Substitutions in a minibinder against a DUF551 domain-containing protein

The target is a DUF551 domain-containing protein: MDDNGNQWVNVEHRLPESKEGMWSKEVIALTDTGDVFKLSCMGSYWQRTKAFIDSGASKVTHWMPLNYPDD

The starting binder is: LSALKRAVLKRILSLLESLDSYYDILKKEKSKEAIRIKKIITITREKLHKKAGKLPFMSDKDAASLLEKDNIEEIVREISKYVKKVQQ

Computed backbone of the complex, before any changes:
């Protein structure tokens, strides 16, 4: 069990959990340009940071949890 | 979240989706006016991001006027007018 702890989740299948009215925990988000950013969402709305905008991205396609190593 | 705050949040998210759509329409426009409007979209988006994050922690009275402050609705209407002109 070496490298299977991180898998992309399709935003059409499932979104990061957020309480109503709150931003989700930051996740690793993959965009339509192939770029990766740390972003939060609120419901189905994804934060558009300056880095996101400057990359030319228009949408988040996949995400995965930010998993901090314990080791 | 109170019913009032849910309504305000729904409006904030709707405005954010509109601004993002307008930005995408203007993405490749290179005129000075389009560049200025994209900057205004960016500023307004950041304001709306902050307002959405503060909403659970404010009183209903403060939440009711949240979008009147900073003239958010008016700014978005002006952006919409410009975007419609570009699409003609």
């Amino acid at each position: 069990m070496d490298d299977n702890g991180n898998q992309w989740v399709n935003v059409e299948h499932r979104l990061p959990e957020s309480k109503e009215g709150m931003w989700s925990k930051e996740v690793i988000a993959l965009t339509d340009t192939g770029d990766v950013f740390k972003l939060s969402c609120m419901g189905s709305y994804w934060q558009r940071t300056k880095a996101f905008i400057d990359s030319g991205a228009s949408k988040v396609t996949h995400w995965m949890p930010l998993n901090y190593p314990d080791d | 979240l109170s019913a009032l705050k849910r309504a305000v949040l729904k409006r904030i998210l709707s405005l954010l989706e509109s601004l993002d759509s307008y930005y995408d329409i203007l993405k490749k426009e290179k005129s000075k006016e389009a560049i200025r409007i994209k900057k205004i979209i960016t500023i307004t988006r950041e304001k709306l991001h902050k307002k959405a994050g503060k909403l659970p922690f404010m009183s209903d009275k403060d939440a009711a006027s949240l979008l009147e402050k900073d003239n958010i609705e008016e700014i978005v209407r002006e952006i919409s007018k410009y975007v419609k002109k570009v699409q003609q």

All structures and binding outcomes here were predicted by computation, and none came from an assay.

The first mutant combined D to E at binder position 24 (helix 1) with G to A at position 53 and F to Y at position 57 (both helix 2). The starting design had no reliable docking position, so the old residues had no assignable partners. Computed binding went down. The mutant could not be placed reliably either, leaving the loss unexplained.

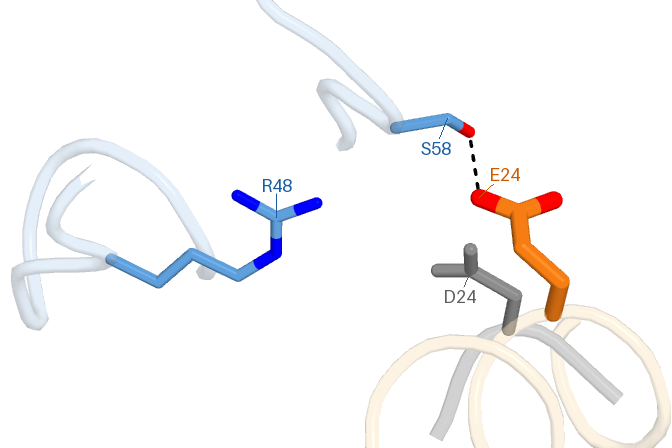
D to E at binder position 24 near target R48 and S58, with the old side chain gray, the new one orange and target residues blue. Only one of the repeated predictions is pictured each time, with dashes for its possible hydrogen bonds; a bond that most other predictions lack is treated as absent in the text.

The next mutant changed R to I at position 45 in helix 2, where the arginine likewise had no known partners. The result was a large predicted gain, and this became the baseline. Binder I45 only grazed target R48 and I53, so new packing hardly accounted for it. Removing a long, positive side chain near the positive target R48 may have let the helices settle against the target.

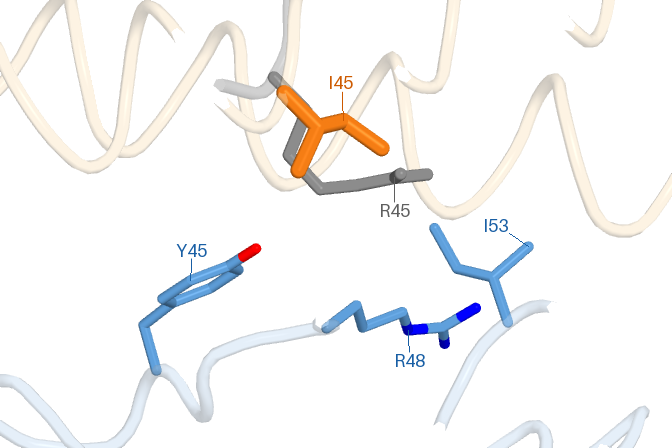
R to I at binder position 45, with target Y45, R48 and I53.

Helix 1 then received R to E at position 6, L to F at position 13 and E to W at position 17. Binder R6 had formed a salt bridge with target E20, while L13 and E17 rested against target Y45. Predicted binding was much weaker, and the binder no longer docked convincingly. Charge repulsion at target E20 and crowding around target Y45 were both plausible causes, but could not be separated.

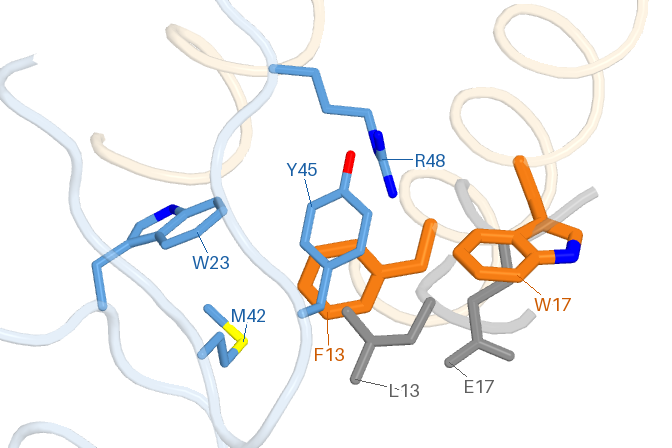
L to F at binder position 13 and E to W at position 17, with target W23, M42, Y45 and R48.

Next came H to F at position 49 in helix 2. The histidine had lain against target W23, Q47 and R48, with a backbone hydrogen bond to W23. Computed binding fell sharply, and no dependable pose remained. Phenylalanine keeps a flat ring but is larger and lacks histidine's nitrogens, which probably suited this partly polar site poorly.

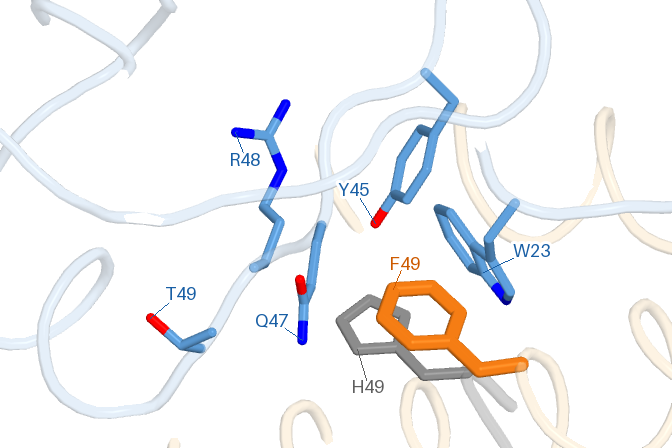
H to F at binder position 49, with target W23, Y45, Q47, R48 and T49.

Another mutant changed L to I at position 16 in helix 1, where leucine had packed against target Y45. This was a large predicted loss, and the binder's placement became uncertain. Isoleucine is just as hydrophobic but branches closer to the backbone, suggesting that shape mattered beside the tyrosine ring.

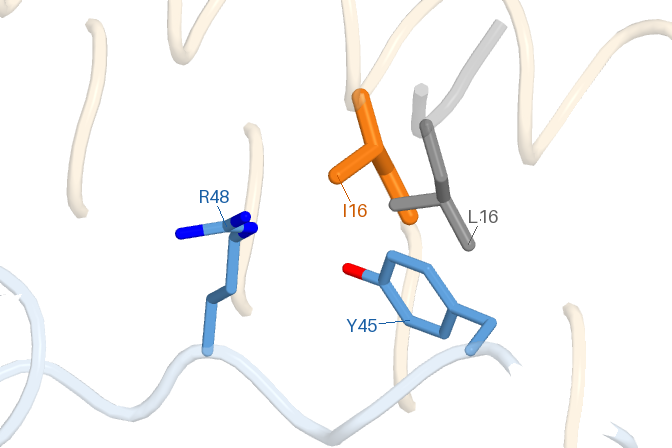
L to I at binder position 16, with target Y45 and R48.

Y to V at position 23 in helix 1 was paired with D to E at position 62 in helix 3. Binder Y23 had touched target I53, while D62 had no lasting partner. Predicted binding was stronger, and both substitutions joined the baseline. V23 still met target I53, and E62 made no stable contact. A compact hydrophobic side chain may have fitted the isoleucine better than a bulky ring, although neither substitution was tested alone.

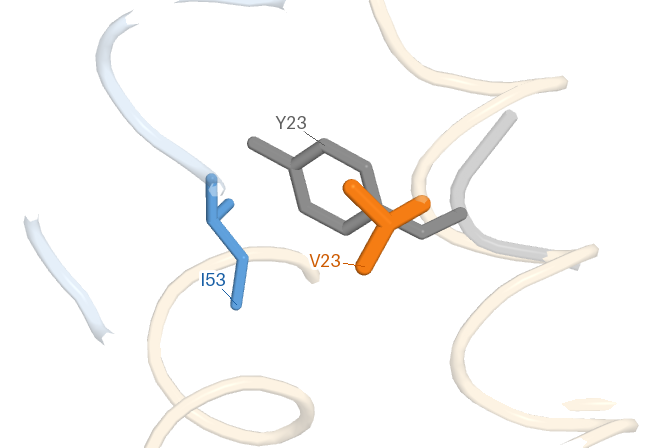
Y to V at binder position 23, with target I53.

The following mutant carried K to E at positions 50 and 54 in helix 2. Neither lysine had consistently touched the target. Computed binding stayed about level, and the baseline was kept. The glutamates also found no partners, which probably explained why two charge reversals were tolerated. Contacts from binder L1 to target E20 and binder P56 to target G21 dropped out at no evident cost.

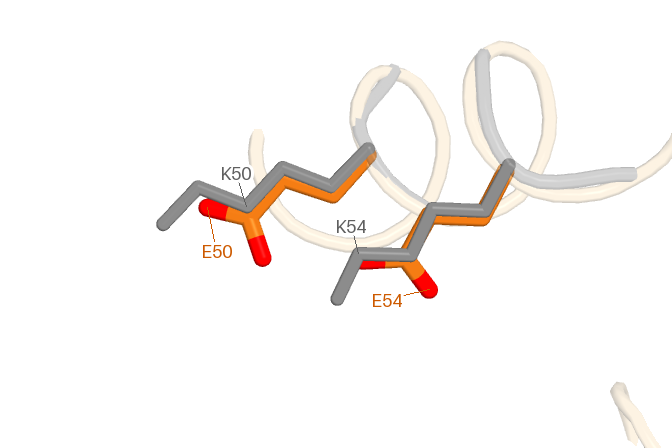
K to E at binder positions 50 and 54, with no target residue close enough to draw.

D to S at position 20 in helix 1 replaced a well-connected residue. The aspartate had packed against target Y45 and R48, hydrogen bonding to the first and forming a salt bridge with the second. Predicted binding was essentially unchanged, and the baseline stood. Serine hydrogen bonded to target R48. Binder E17 lost target Y45, but binder H49 gained packing and a hydrogen bond there, and binder I45 settled against target R48. These shifts may have offset the missing salt bridge.

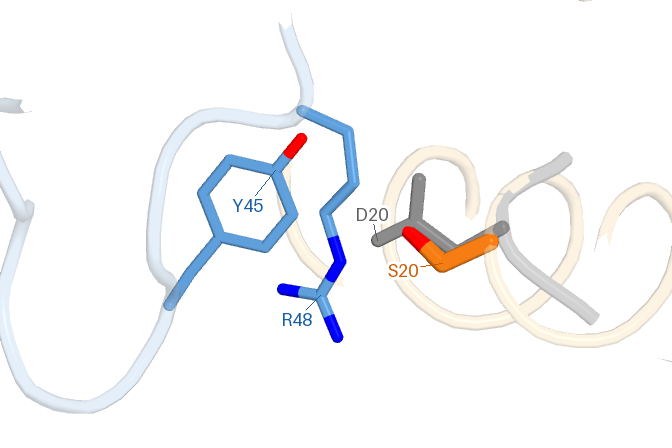
D to S at binder position 20, with target Y45 and R48.

At the binder's N-terminus, L to I at position 1 altered a loop residue that had leaned on target E20. The substitution was predicted to weaken binding greatly. Isoleucine touched the same glutamate, so the contacts offered no explanation.

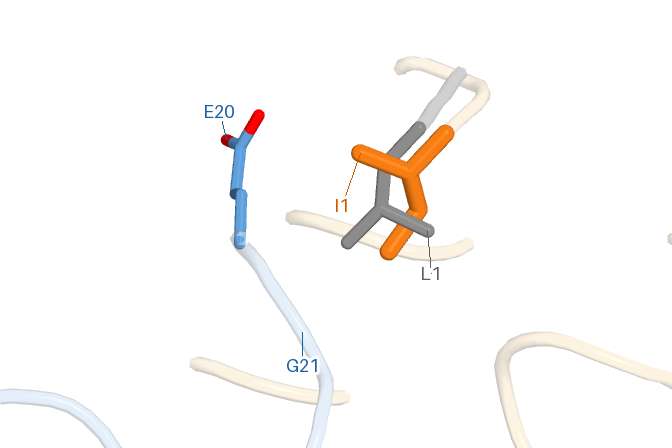
L to I at binder position 1, with target E20 and G21.

R to N at position 6 then replaced the helix 1 arginine that had packed against target E20 and paired with its charge. Computed binding went down. Asparagine scarcely reached E20, and the contacts from binder L1 to target E20 and binder P56 to target G21 disappeared. The short, neutral amide could not form the salt bridge, the likeliest reason for the loss.

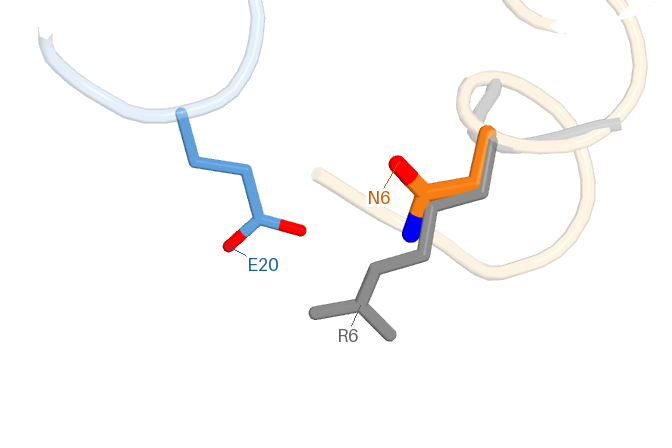
R to N at binder position 6, with target E20.

Another mutant joined R to A at position 6 with V to L at position 23, affecting the salt bridge to target E20 and the packing against target I53. The outcome was a predicted loss. Alanine made no lasting contact, binder L23 still touched target I53, and binder L1 and P56 again lost their partners. The missing arginine could have been enough, as with asparagine, so leucine's own effect remained unknown.

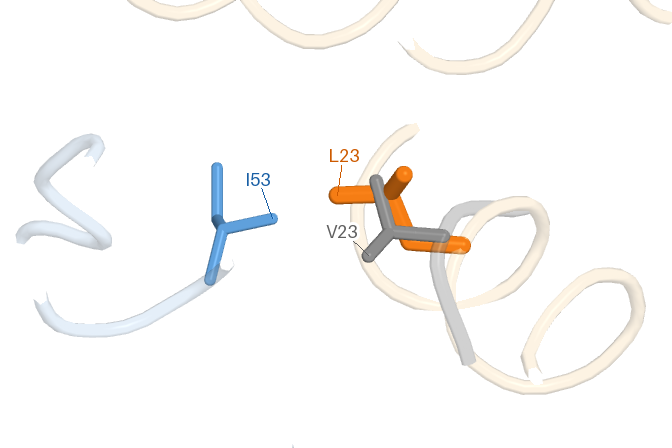
V to L at binder position 23, with target I53.

D to N at position 20 was then combined with T to R at position 42 and E to D at position 46, the latter two in helix 2. Binder D20 had engaged target Y45 and R48, T42 had rested on target K50 and I53, and E46 had brushed target K50. Predicted binding was weaker. Binder N20 only packed against target R48, R42 kept threonine's partners, and D46 lost touch. Target Y45 traded binder E17 for H49. Since serine had been tolerated at position 20, the lost salt bridge was an incomplete explanation. Placing arginine beside the positive target K50 may have contributed.

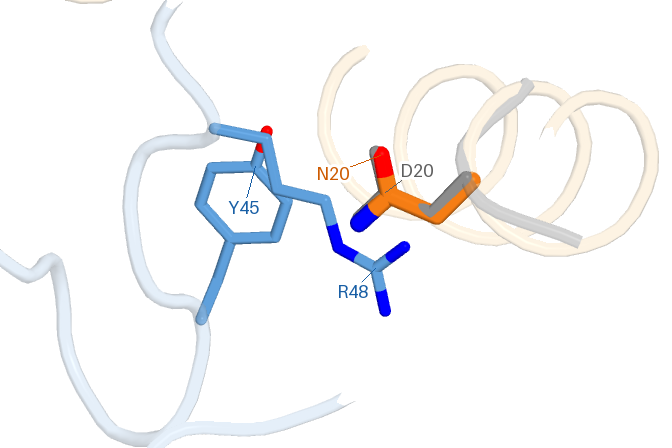
D to N at binder position 20, with target Y45 and R48.

N to G at position 71 changed a binder loop residue with no regular target contact. Computed binding hardly moved, and the substitution was not carried forward. Glycine made no contact either, consistent with a site away from the interface, though binder P56 slipped off target G21.

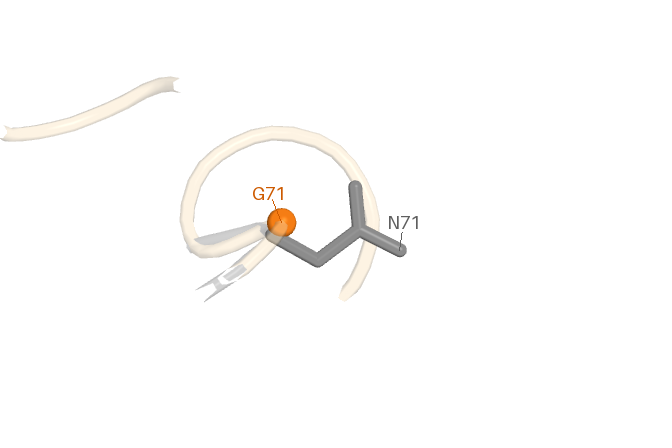
N to G at binder position 71, with no target residue close enough to draw.

L to N at position 1 revisited the leucine that had touched target E20. Predicted binding was about the same, leaving the baseline in place. Asparagine had no stable partner, and packing was lost from binder R6 to target E20 and binder P56 to target G21. Meanwhile, binder L9 reached target G21 and binder F57 reached target M22, possibly compensating. Leucine's contact therefore seemed dispensable, which left the isoleucine result puzzling.

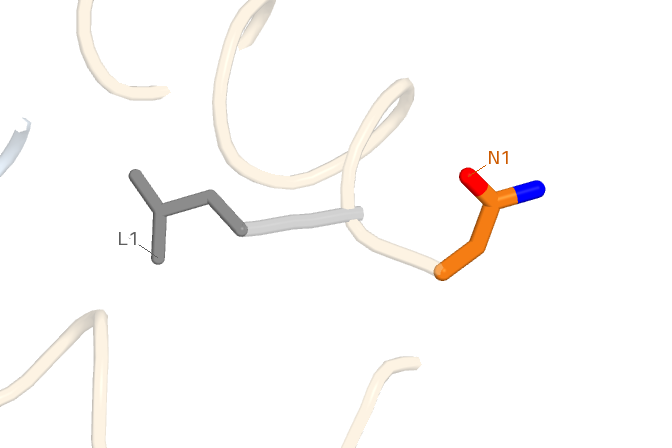
L to N at binder position 1, with the old binder laid onto the new pose and no target residue close enough to draw.

D to E at position 20 lengthened the acidic side chain that had bridged target Y45 and R48. This was predicted to weaken binding. Glutamate kept the hydrogen bond, packing and salt bridge, while target Y45 again exchanged binder E17 for H49. That exchange had also occurred with serine, so the contacts did not explain the loss. The site may have preferred short side chains.

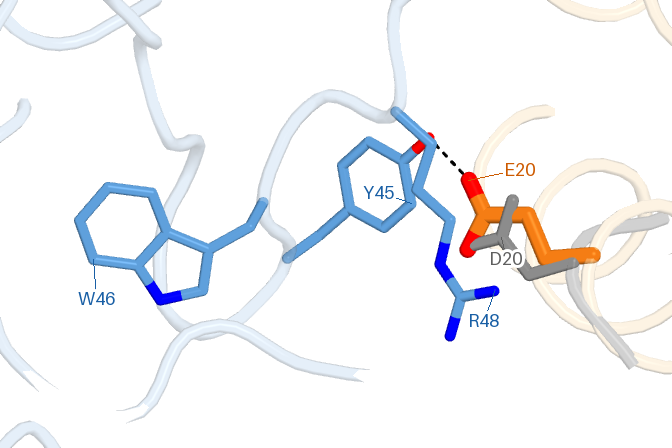
D to E at binder position 20, with target Y45, W46 and R48.

E to R at position 17 in helix 1 came with L to V at position 55 in helix 2 and S to K at position 65 in helix 3. Binder E17 had packed against target Y45, and the other two had no persistent partners. Computed binding went up, and all three entered the baseline. R17 kept Y45 and added a hydrogen bond to target S44, while V55 and K65 remained without partners. Binder L9, L13 and F57 gained contacts with target G21, M42 and M22, respectively. Arginine's reach and hydrogen bond donors offered a plausible reason, but its contribution was not isolated.

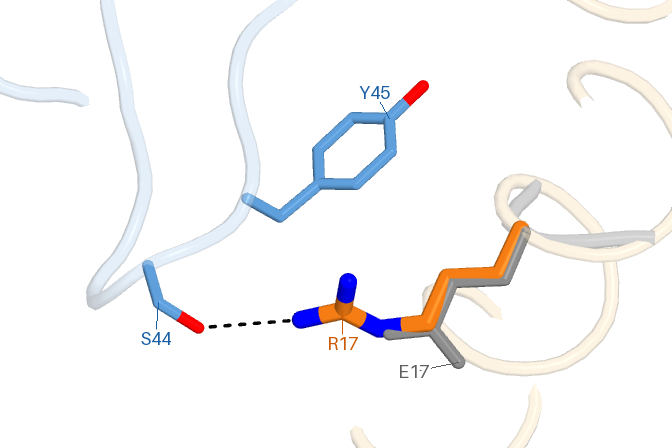
E to R at binder position 17, with target S44 and Y45.

That mutant was the best overall, with a confidently modelled interface and much stronger predicted binding than the start. It carried the new binder residues R17, V23, I45, V55, E62 and K65.

Its sequence is: LSALKRAVLKRILSLLRSLDSYVDILKKEKSKEAIRIKKIITITIEKLHKKAGKVPFMSDKEAAKLLEKDNIEEIVREISKYVKKVQQ

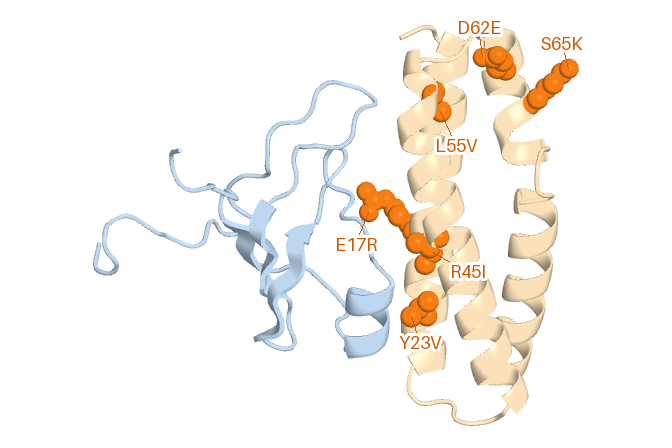
The whole final complex, with the target pale blue, the binder pale orange and side chains that differ from the start as orange spheres.

The predictions favored a binder whose first helix covered the target's loops with leucines, flanked by charged residues. Binder L9, L13 and L16 spanned target G21, M42 and Y45, with R17 reaching target S44 and R6 pairing with target E20. Binder D20 and D24 formed salt bridges to target R48, though serine also served at position 20, and K27 hydrogen bonded to the backbone of target G56. Compact V23 and T42 met target I53. On helix 2, H49 and A52 lay against target W23, and F57 against target M22. The clearest single gain came from isoleucine in place of arginine at binder position 45.

The predictions argued against removing binder R6, putting isoleucine at position 1 or 16, lengthening D20 to glutamate, or replacing H49 with phenylalanine. Large aromatics at positions 13 and 17 were suspect, though tested only alongside a charge reversal. Binder positions 50, 54 and 71 tolerated the substitutions tried, while near the interface even conservative swaps could cost predicted binding.